Designing a minibinder against a DUF6378 protein

A histidine on a loop stands out in this otherwise helical site, among tyrosines, aliphatic side chains and charges of both signs. The target is a DUF6378 domain-containing protein from Bacillota, possibly a single domain of it, and the binder has 65 residues. None of these binders has been made or tested, so all structures and binding effects are predictions.

Target sequence: MKRAEFLESVGKILEDRERQYGPPDGVFEAIAQMISAYLTERLGIPVTVTKSDVAVIQIINKIARIGVNVEHIDSWADIVGYAACGVEAGNIGEPTERG

Starting binder: SERRRRTYERILRQAERLKRELERMIAEAEANGDPDAIIEHLTDIKAGVEAFIALLREQLEEEAQ

Backbone model:
């Protein structure tokens, strides 16, 4: 599959997801808060995990799945989708106060 | 410690609530005939939350001993 065809197919999946239920911003926020609290307690220092960090964690998980089956195109598509979600959830490329 | 146990119990309640929310979203997506890719995406997230719940429950059992 050519790279342009692949990106177009992922774009259609993301459009369908956004039309059907919108971005799961509240879900990523809840996960970020839970991981932050867990790590803060375990490490004994303040730890802040962001919504964008959650997207990165999901990408890492998909990379590991590709290590088991490199030909599984859905895992490649998921990486692109989570990267897009991470950009949107973090307002990356916007003039923001990302610390 | 008692503080750690209370923190893990609070996080566990939050994780269980999120799991139930994801179950509702999956059920709604299935009822609406949403694409399999959307259902799979939500299921992936739910599987991660379930793994975290299992981790917290194991930690709480260790704290109780």
């Amino acid at each position: 599959m050519k790279r342009a065809e692949f990106l177009e197919s992922v774009g259609k999946i993301l459009e369908d997801r956004e039309r059907q239920y919108g971005p799961p911003d509240g879900v990523f926020e809840a996960i970020a808060q839970m991981i932050s609290a867990y790590l803060t307690e375990r490490l004994g220092i303040p730890v802040t995990v962001t919504k964008s960090d959650v997207a990165v964690i999901q990408i890492i998980n998909k990379i590991a799945r590709i290590g088991v089956n490199v030909e599984h195109i859905d895992s490649w598509a998921d990486i692109v989708g989570y990267a897009a979600c991470g950009v949107e959830a973090g307002n990356i490329g916007e003039p923001t106060e990302r610390g | 410690s008692e503080r750690r146990r209370r923190t893990y119990e609070r996080i566990l309640r939050q994780a269980e609530r999120l799991k139930r929310e994801l179950e509702r979203m999956i059920a709604e997506a299935e009822a609406n005939g949403d694409p399999d890719a959307i259902i799979e995406h939500l299921t992936d997230i739910k599987a991660g939350v379930e793994a975290f719940i299992a981790l917290l429950r194991e930690q709480l059992e260790e704290e109780a001993q």

Each variant is built on, and compared with, the best design so far, called the template.

Binder Ala37, in helix 2, only grazes target Ile13. Does changing it to Val hurt binding?

Result: No, it is predicted to help, and this variant becomes the template. Val37 rests against Ile13, and binder Ile45 gains contact with target Pro23. The branched side chain probably fills space that alanine leaves empty.

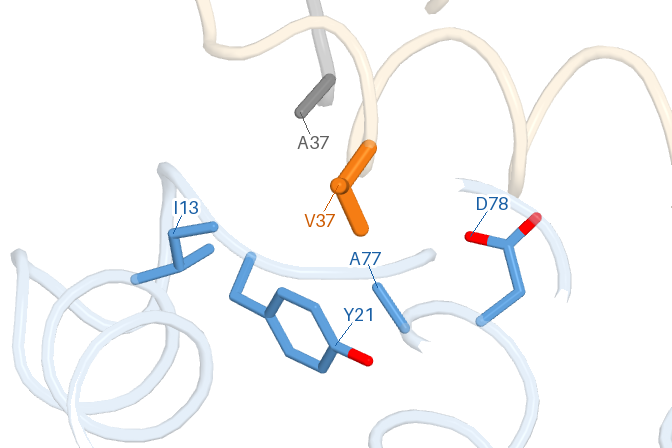
Ala37 to Val, with the old side chain gray, the new one orange, and target Ile13, Tyr21, Ala77 and Asp78 blue. Each close-up shows one of several predicted models, with close polar atoms joined by dashes; only those that persist from model to model count as bonds in the text.

Binder Ile11 lies against target Met34, Ala37 and Tyr38, binder Leu18 against target Val27 and Ile31, and binder Leu42 against target Pro23. Is combining Ile11 to Arg, Leu18 to Phe and Leu42 to Arg affinity-enhancing, affinity-reducing or neutral?

Result: Strongly affinity-reducing in the prediction, which finds no reliable bound arrangement. Burying charges against nonpolar surface is a plausible cause, though no single change can be blamed.

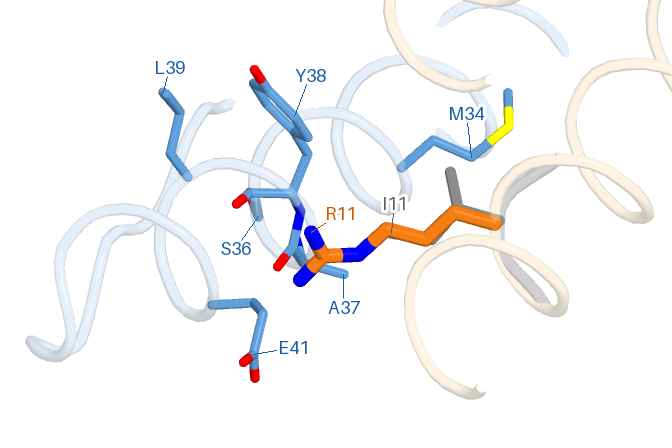
Ile11 to Arg, overlaid on the template's pose near target Met34, Ala37 and Tyr38.

Binder Phe52, in helix 2, contacts target Met34 and Tyr38. Would Phe52 to Tyr make the binder better?

Result: Probably not; it looks far worse, and the binder cannot be placed with confidence. The added hydroxyl may find neither room nor a hydrogen-bond partner in this hydrophobic patch.

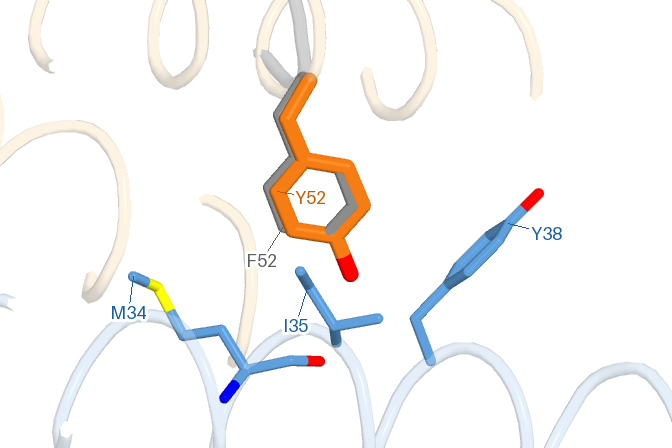
Phe52 to Tyr, overlaid on the template's pose near target Met34, Ile35 and Tyr38.

Binder Ile38, in helix 2, leans on target Ile13. Does Ile38 to Ser hurt binding?

Result: No, predicted binding is essentially unchanged, and the template stays. Ser38 only brushes target Ile13 and Arg17, and some packing elsewhere is lost, so the isoleucine seems to contribute little.

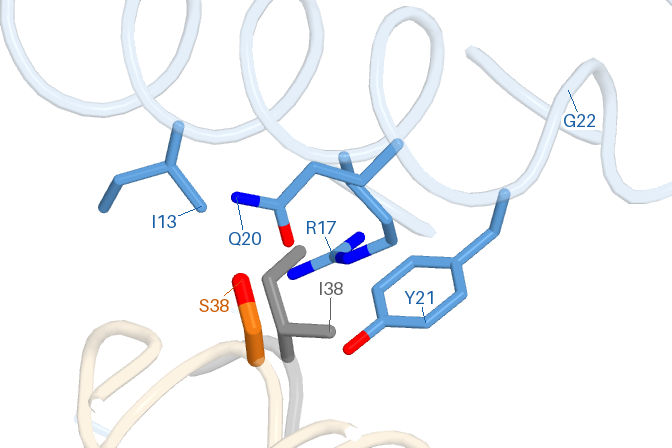
Ile38 to Ser, beside target Ile13 and Arg17.

Binder Met25, in helix 1, touches target Pro24 and Val27. Does Met25 to Phe enhance affinity, reduce it or leave it alone?

Result: It reduces predicted affinity. The ring touches the same residues, while binder Glu40 loses a salt bridge to target Arg65. The stiffer side chain may shift the binder slightly.

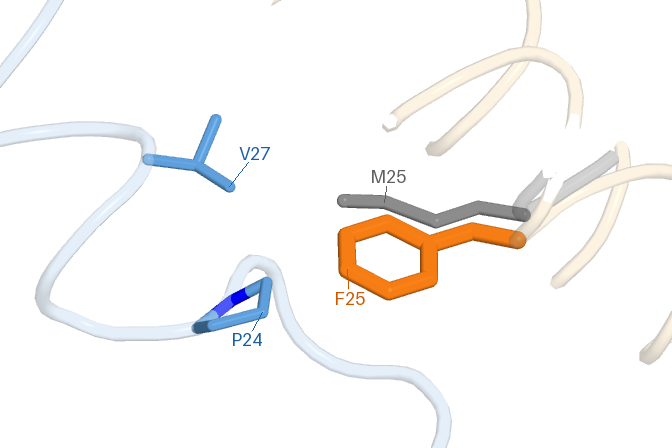
Met25 to Phe, beside target Pro24 and Val27.

Binder His41, in helix 2, hydrogen-bonds to target Asp78 and sits against it and Tyr82. Would His41 to Asp improve the binder?

Result: Probably, yes; it looks far better and becomes the template. Asp41 forms a salt bridge with target Lys62 and a hydrogen bond with Tyr82, while binder Glu40 gains a hydrogen bond to target His72. These gains apparently outweigh placing a negative charge near Asp78.

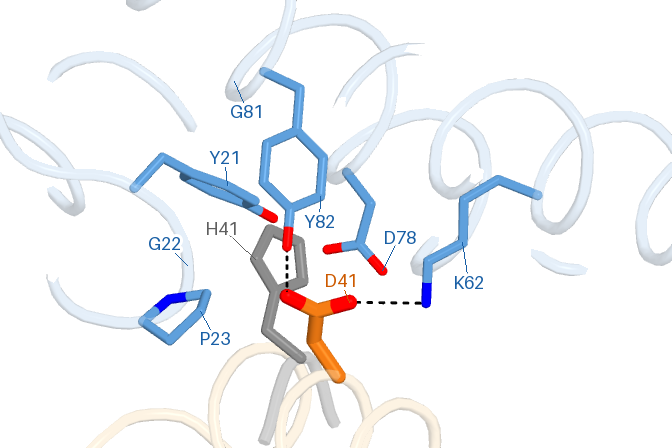
His41 to Asp, among target Lys62, Asp78 and Tyr82.

Binder Leu55, late in helix 2, rests on target Tyr38. Does Leu55 to Val weaken binding?

Result: No, modelled binding is about the same, and leucine stays. The shorter valine hardly reaches Tyr38, which suggests this contact is peripheral.

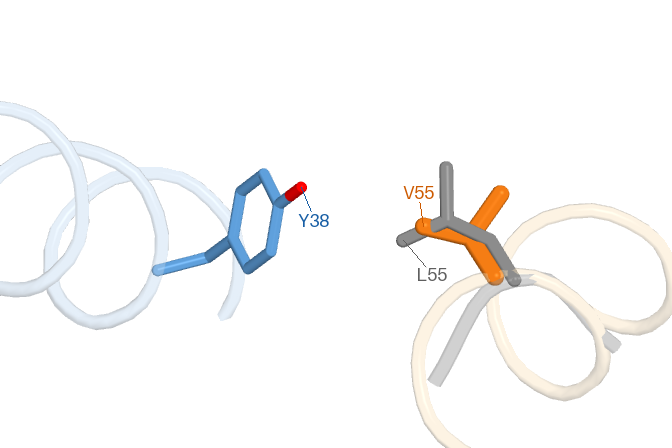
Leu55 to Val, next to target Tyr38.

Binder Arg4 makes a salt bridge with target Glu41 and hydrogen-bonds to its backbone. Binder Asn32 has no lasting target contact, and binder Leu42 touches target Pro23. How would you classify the variant with Arg4 to Lys, Asn32 to Asp and Leu42 to Phe?

Result: Affinity-reducing, as computed. Lys4 still touches Glu41 but loses both polar links, and Asp32 finds no partner. Phe42 moves to target Arg17 and Tyr21, while binder Leu18 and Met25 lose packing. Losing arginine's bonds could explain the decline, but that change is not isolated.

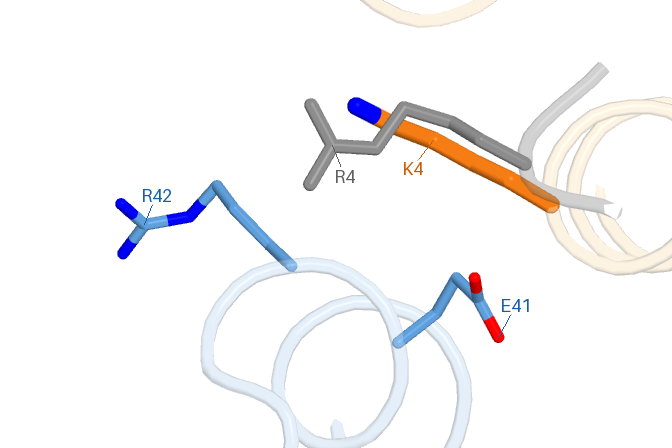
Arg4 to Lys, near target Glu41 and Arg42.

In helix 2, binder Asp36 has no stable target contact, Leu42 touches target Pro23, and Ile45 touches target Pro23 and Phe28. Would Asp36 to Ser, Leu42 to Phe and Ile45 to Thr together make a better binder?

Result: Probably, yes, and all three enter the template. Ser36 hydrogen-bonds to target Asp74, Phe42 lies against target Arg17 and Tyr21, and Thr45 makes only glancing contacts. Binder Glu28 and the Ala29 backbone gain hydrogen bonds to target Gln20 and Tyr21, respectively. This polar network may account for the gain. Phe42 also appears in the previous, poorer variant, so it is no guarantee of improvement.

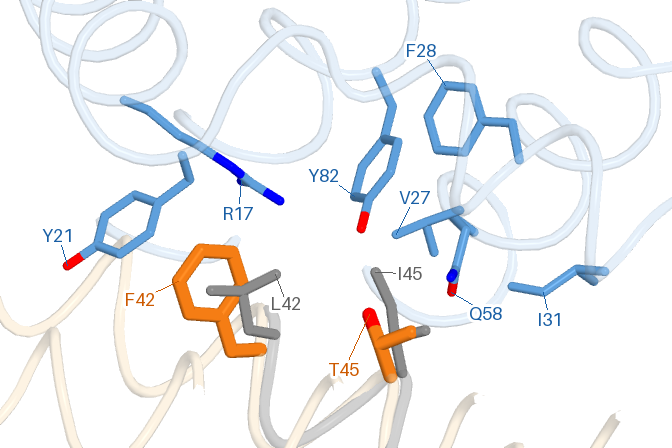
Ile45 to Thr and Leu42 to Phe, with target Arg17, Tyr21, Val27, Phe28 and Tyr82.

Binder Val37 now contacts target Ile13 and Asp74, with a backbone hydrogen bond to the latter. Does changing Val37 back to Ala hurt binding?

Result: Yes, it hurts predicted binding. Ala37 keeps only its packing against Asp74. The Glu28 hydrogen bond and the Asp41 bridge to target Lys62 also disappear, so valine may help seat this whole region.

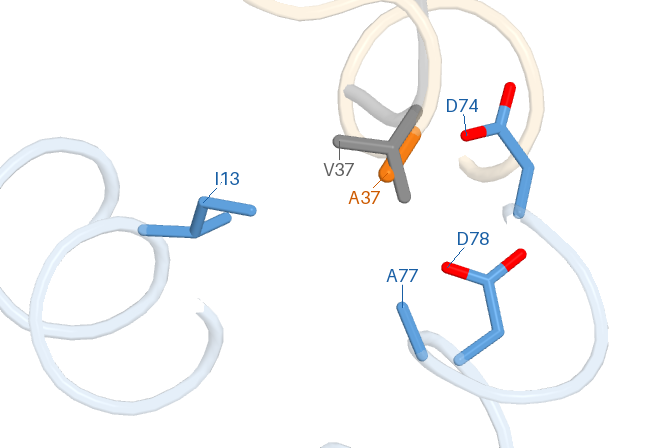
Val37 to Ala, near target Ile13 and Asp74.

Binder Leu18 touches target Val27 and Ile31, and binder Val37 meets target Ile13 and Asp74. Binder Asp41 now bridges target Arg17 and Lys62 and hydrogen-bonds to Tyr82. Is the variant with Leu18 to Met, Val37 to Tyr and Asp41 to Tyr enhancing, reducing or neutral?

Result: Predicted affinity falls sharply. Met18 shifts to target Ile31 and Met34, Tyr37 touches target Ile13 and hydrogen-bonds to Asp16, and Tyr41 merely lies against target Arg17. Lost salt bridges and added bulk are likely contributors, though their effects cannot be separated.

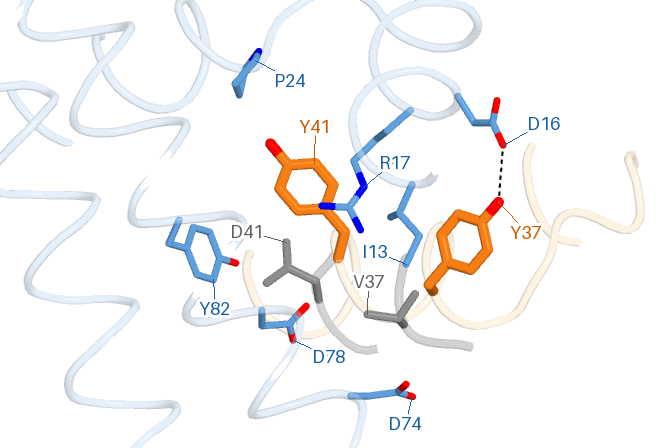
Asp41 to Tyr and Val37 to Tyr, near target Ile13, Asp16, Arg17 and Tyr82.

Binder Glu28, late in helix 1, hydrogen-bonds to target Gln20 and touches Tyr21. Would Glu28 to Gln be an improvement?

Result: Probably not; it looks unchanged, and the template stays. Gln28 keeps the Tyr21 contact, and binder Asn32 takes over bonding to Gln20, which may compensate.

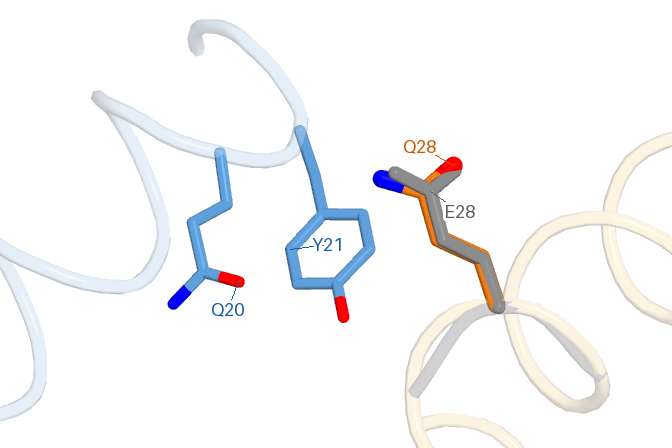
Glu28 to Gln, beside target Gln20 and Tyr21.

Binder Thr7, early in helix 1, sits against target Glu41. Does Thr7 to Leu harm binding?

Result: Yes, predicted binding is weaker. Leu7 touches the same glutamate, so the contacts offer no clear explanation.

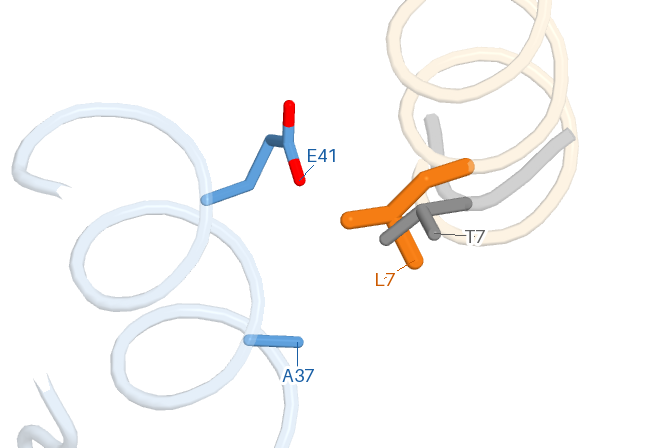
Thr7 to Leu, near target Ala37 and Glu41.

Binder Ala15, midway along helix 1, just reaches target Met34. Is Ala15 to Gly affinity-enhancing, affinity-reducing or neutral?

Result: Neutral in the prediction, so alanine stays. Gly15 also skims Met34. Binder Gln14 gains a hydrogen bond to target Gln33, while binder Leu55 leaves target Tyr38. The methyl group seems dispensable.

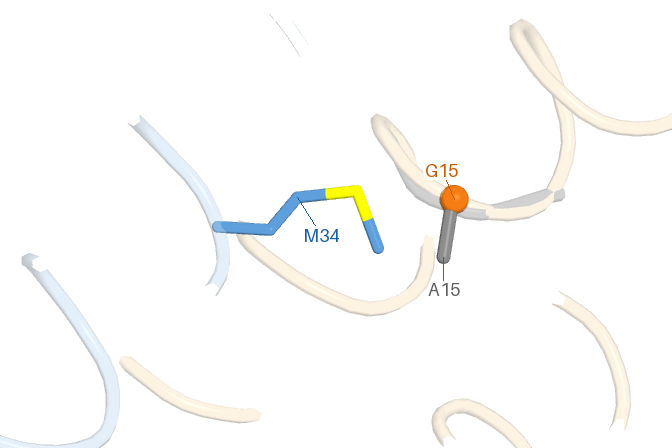
Ala15 to Gly, next to target Met34.

Binder Asp34, in the loop between the helices, lies against target Tyr21 and hydrogen-bonds to it. Would Asp34 to Ala make the binder better?

Result: Probably not; it looks worse. Ala34 scarcely meets Tyr21, and the hydrogen bonds from binder Glu28 and Ala29 vanish too. The aspartate probably helps organize this polar cluster.

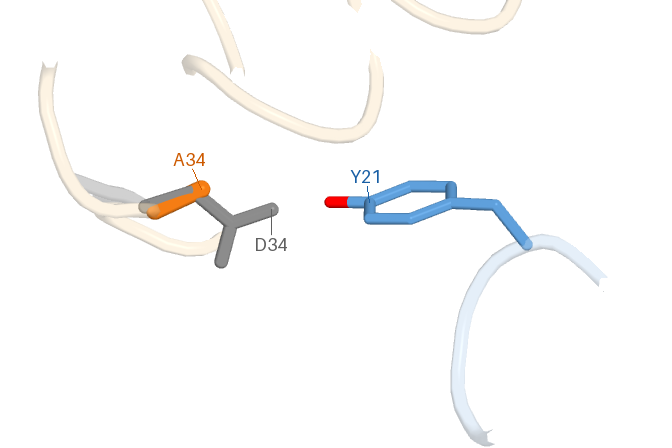
Asp34 to Ala, next to target Tyr21.

Binder Ala15 still makes only light contact with target Met34. Does Ala15 to Tyr hurt binding?

Result: Yes, predicted binding suffers badly, and no dependable complex emerges. Since glycine is tolerated, the likely explanation is too little room for a ring.

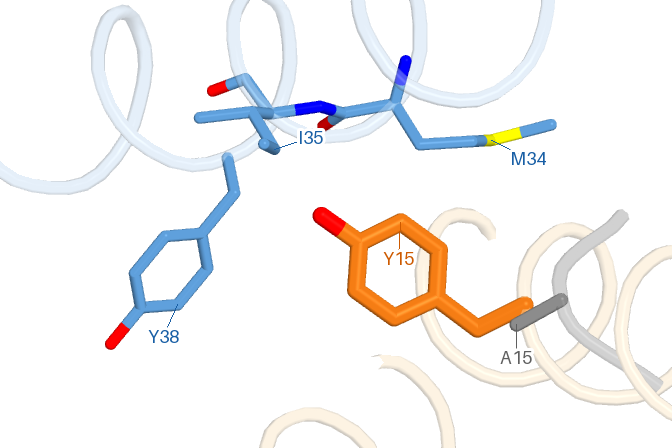
Ala15 to Tyr, near target Met34, Ile35 and Tyr38.

Binder Arg3 forms a salt bridge with target Glu41, and binder Asp34 bonds to target Tyr21. Binder Glu40 hydrogen-bonds to target His72, close to the like-charged Asp74. How would you classify the variant with Arg3 to Lys, Asp34 to Ser and Glu40 to Lys?

Result: Strongly affinity-reducing, by prediction. Lys3 keeps the bridge and Ser34 bonds to target Gln20 and Tyr21, but Lys40 has no consistent partner. The Glu28 and Ala29 hydrogen bonds are lost as well. The charge reversal is a reasonable suspect, although it is never tried alone.

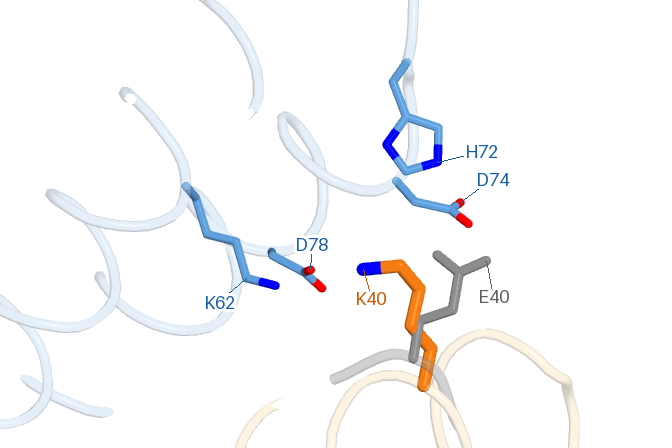
Glu40 to Lys, near target Lys62, His72, Asp74 and Asp78.

The best design carries Asp36 to Ser, Ala37 to Val, His41 to Asp, Leu42 to Phe and Ile45 to Thr. It is predicted to bind far better than the starting binder, with a confidently modelled interface.

Final binder: SERRRRTYERILRQAERLKRELERMIAEAEANGDPSVIIEDFTDTKAGVEAFIALLREQLEEEAQ

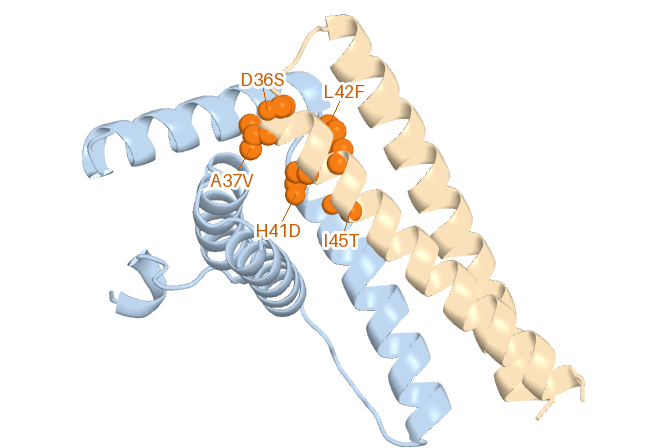
The final complex, with the target pale blue, the binder pale orange and the changed side chains as orange spheres.

The predictions favor a binder that serves both the polar and the nonpolar parts of this site. On the polar side, they favor an acid at binder position 41 facing target Arg17, Lys62 and Tyr82, and valine at 37 against target Ile13. Binder Asp34 supports the hydrogen bonding around target Tyr21. Ser36, Phe42 and Thr45 are supported only as a set.

On the nonpolar side, the predictions favor phenylalanine at binder position 52 and a small residue at 15, both near target Met34. Keeping binder Ile11 and Leu18 hydrophobic, Arg4 on target Glu41 and Glu40 on target His72 also looks prudent, though that evidence comes from combined changes. Binder positions 28, 38 and 55 tolerate the substitutions tried. The changes to avoid are tyrosine at 15 or 52, phenylalanine at 25, leucine at 7, alanine at 34 or 37, and probably any charge buried in the hydrophobic face.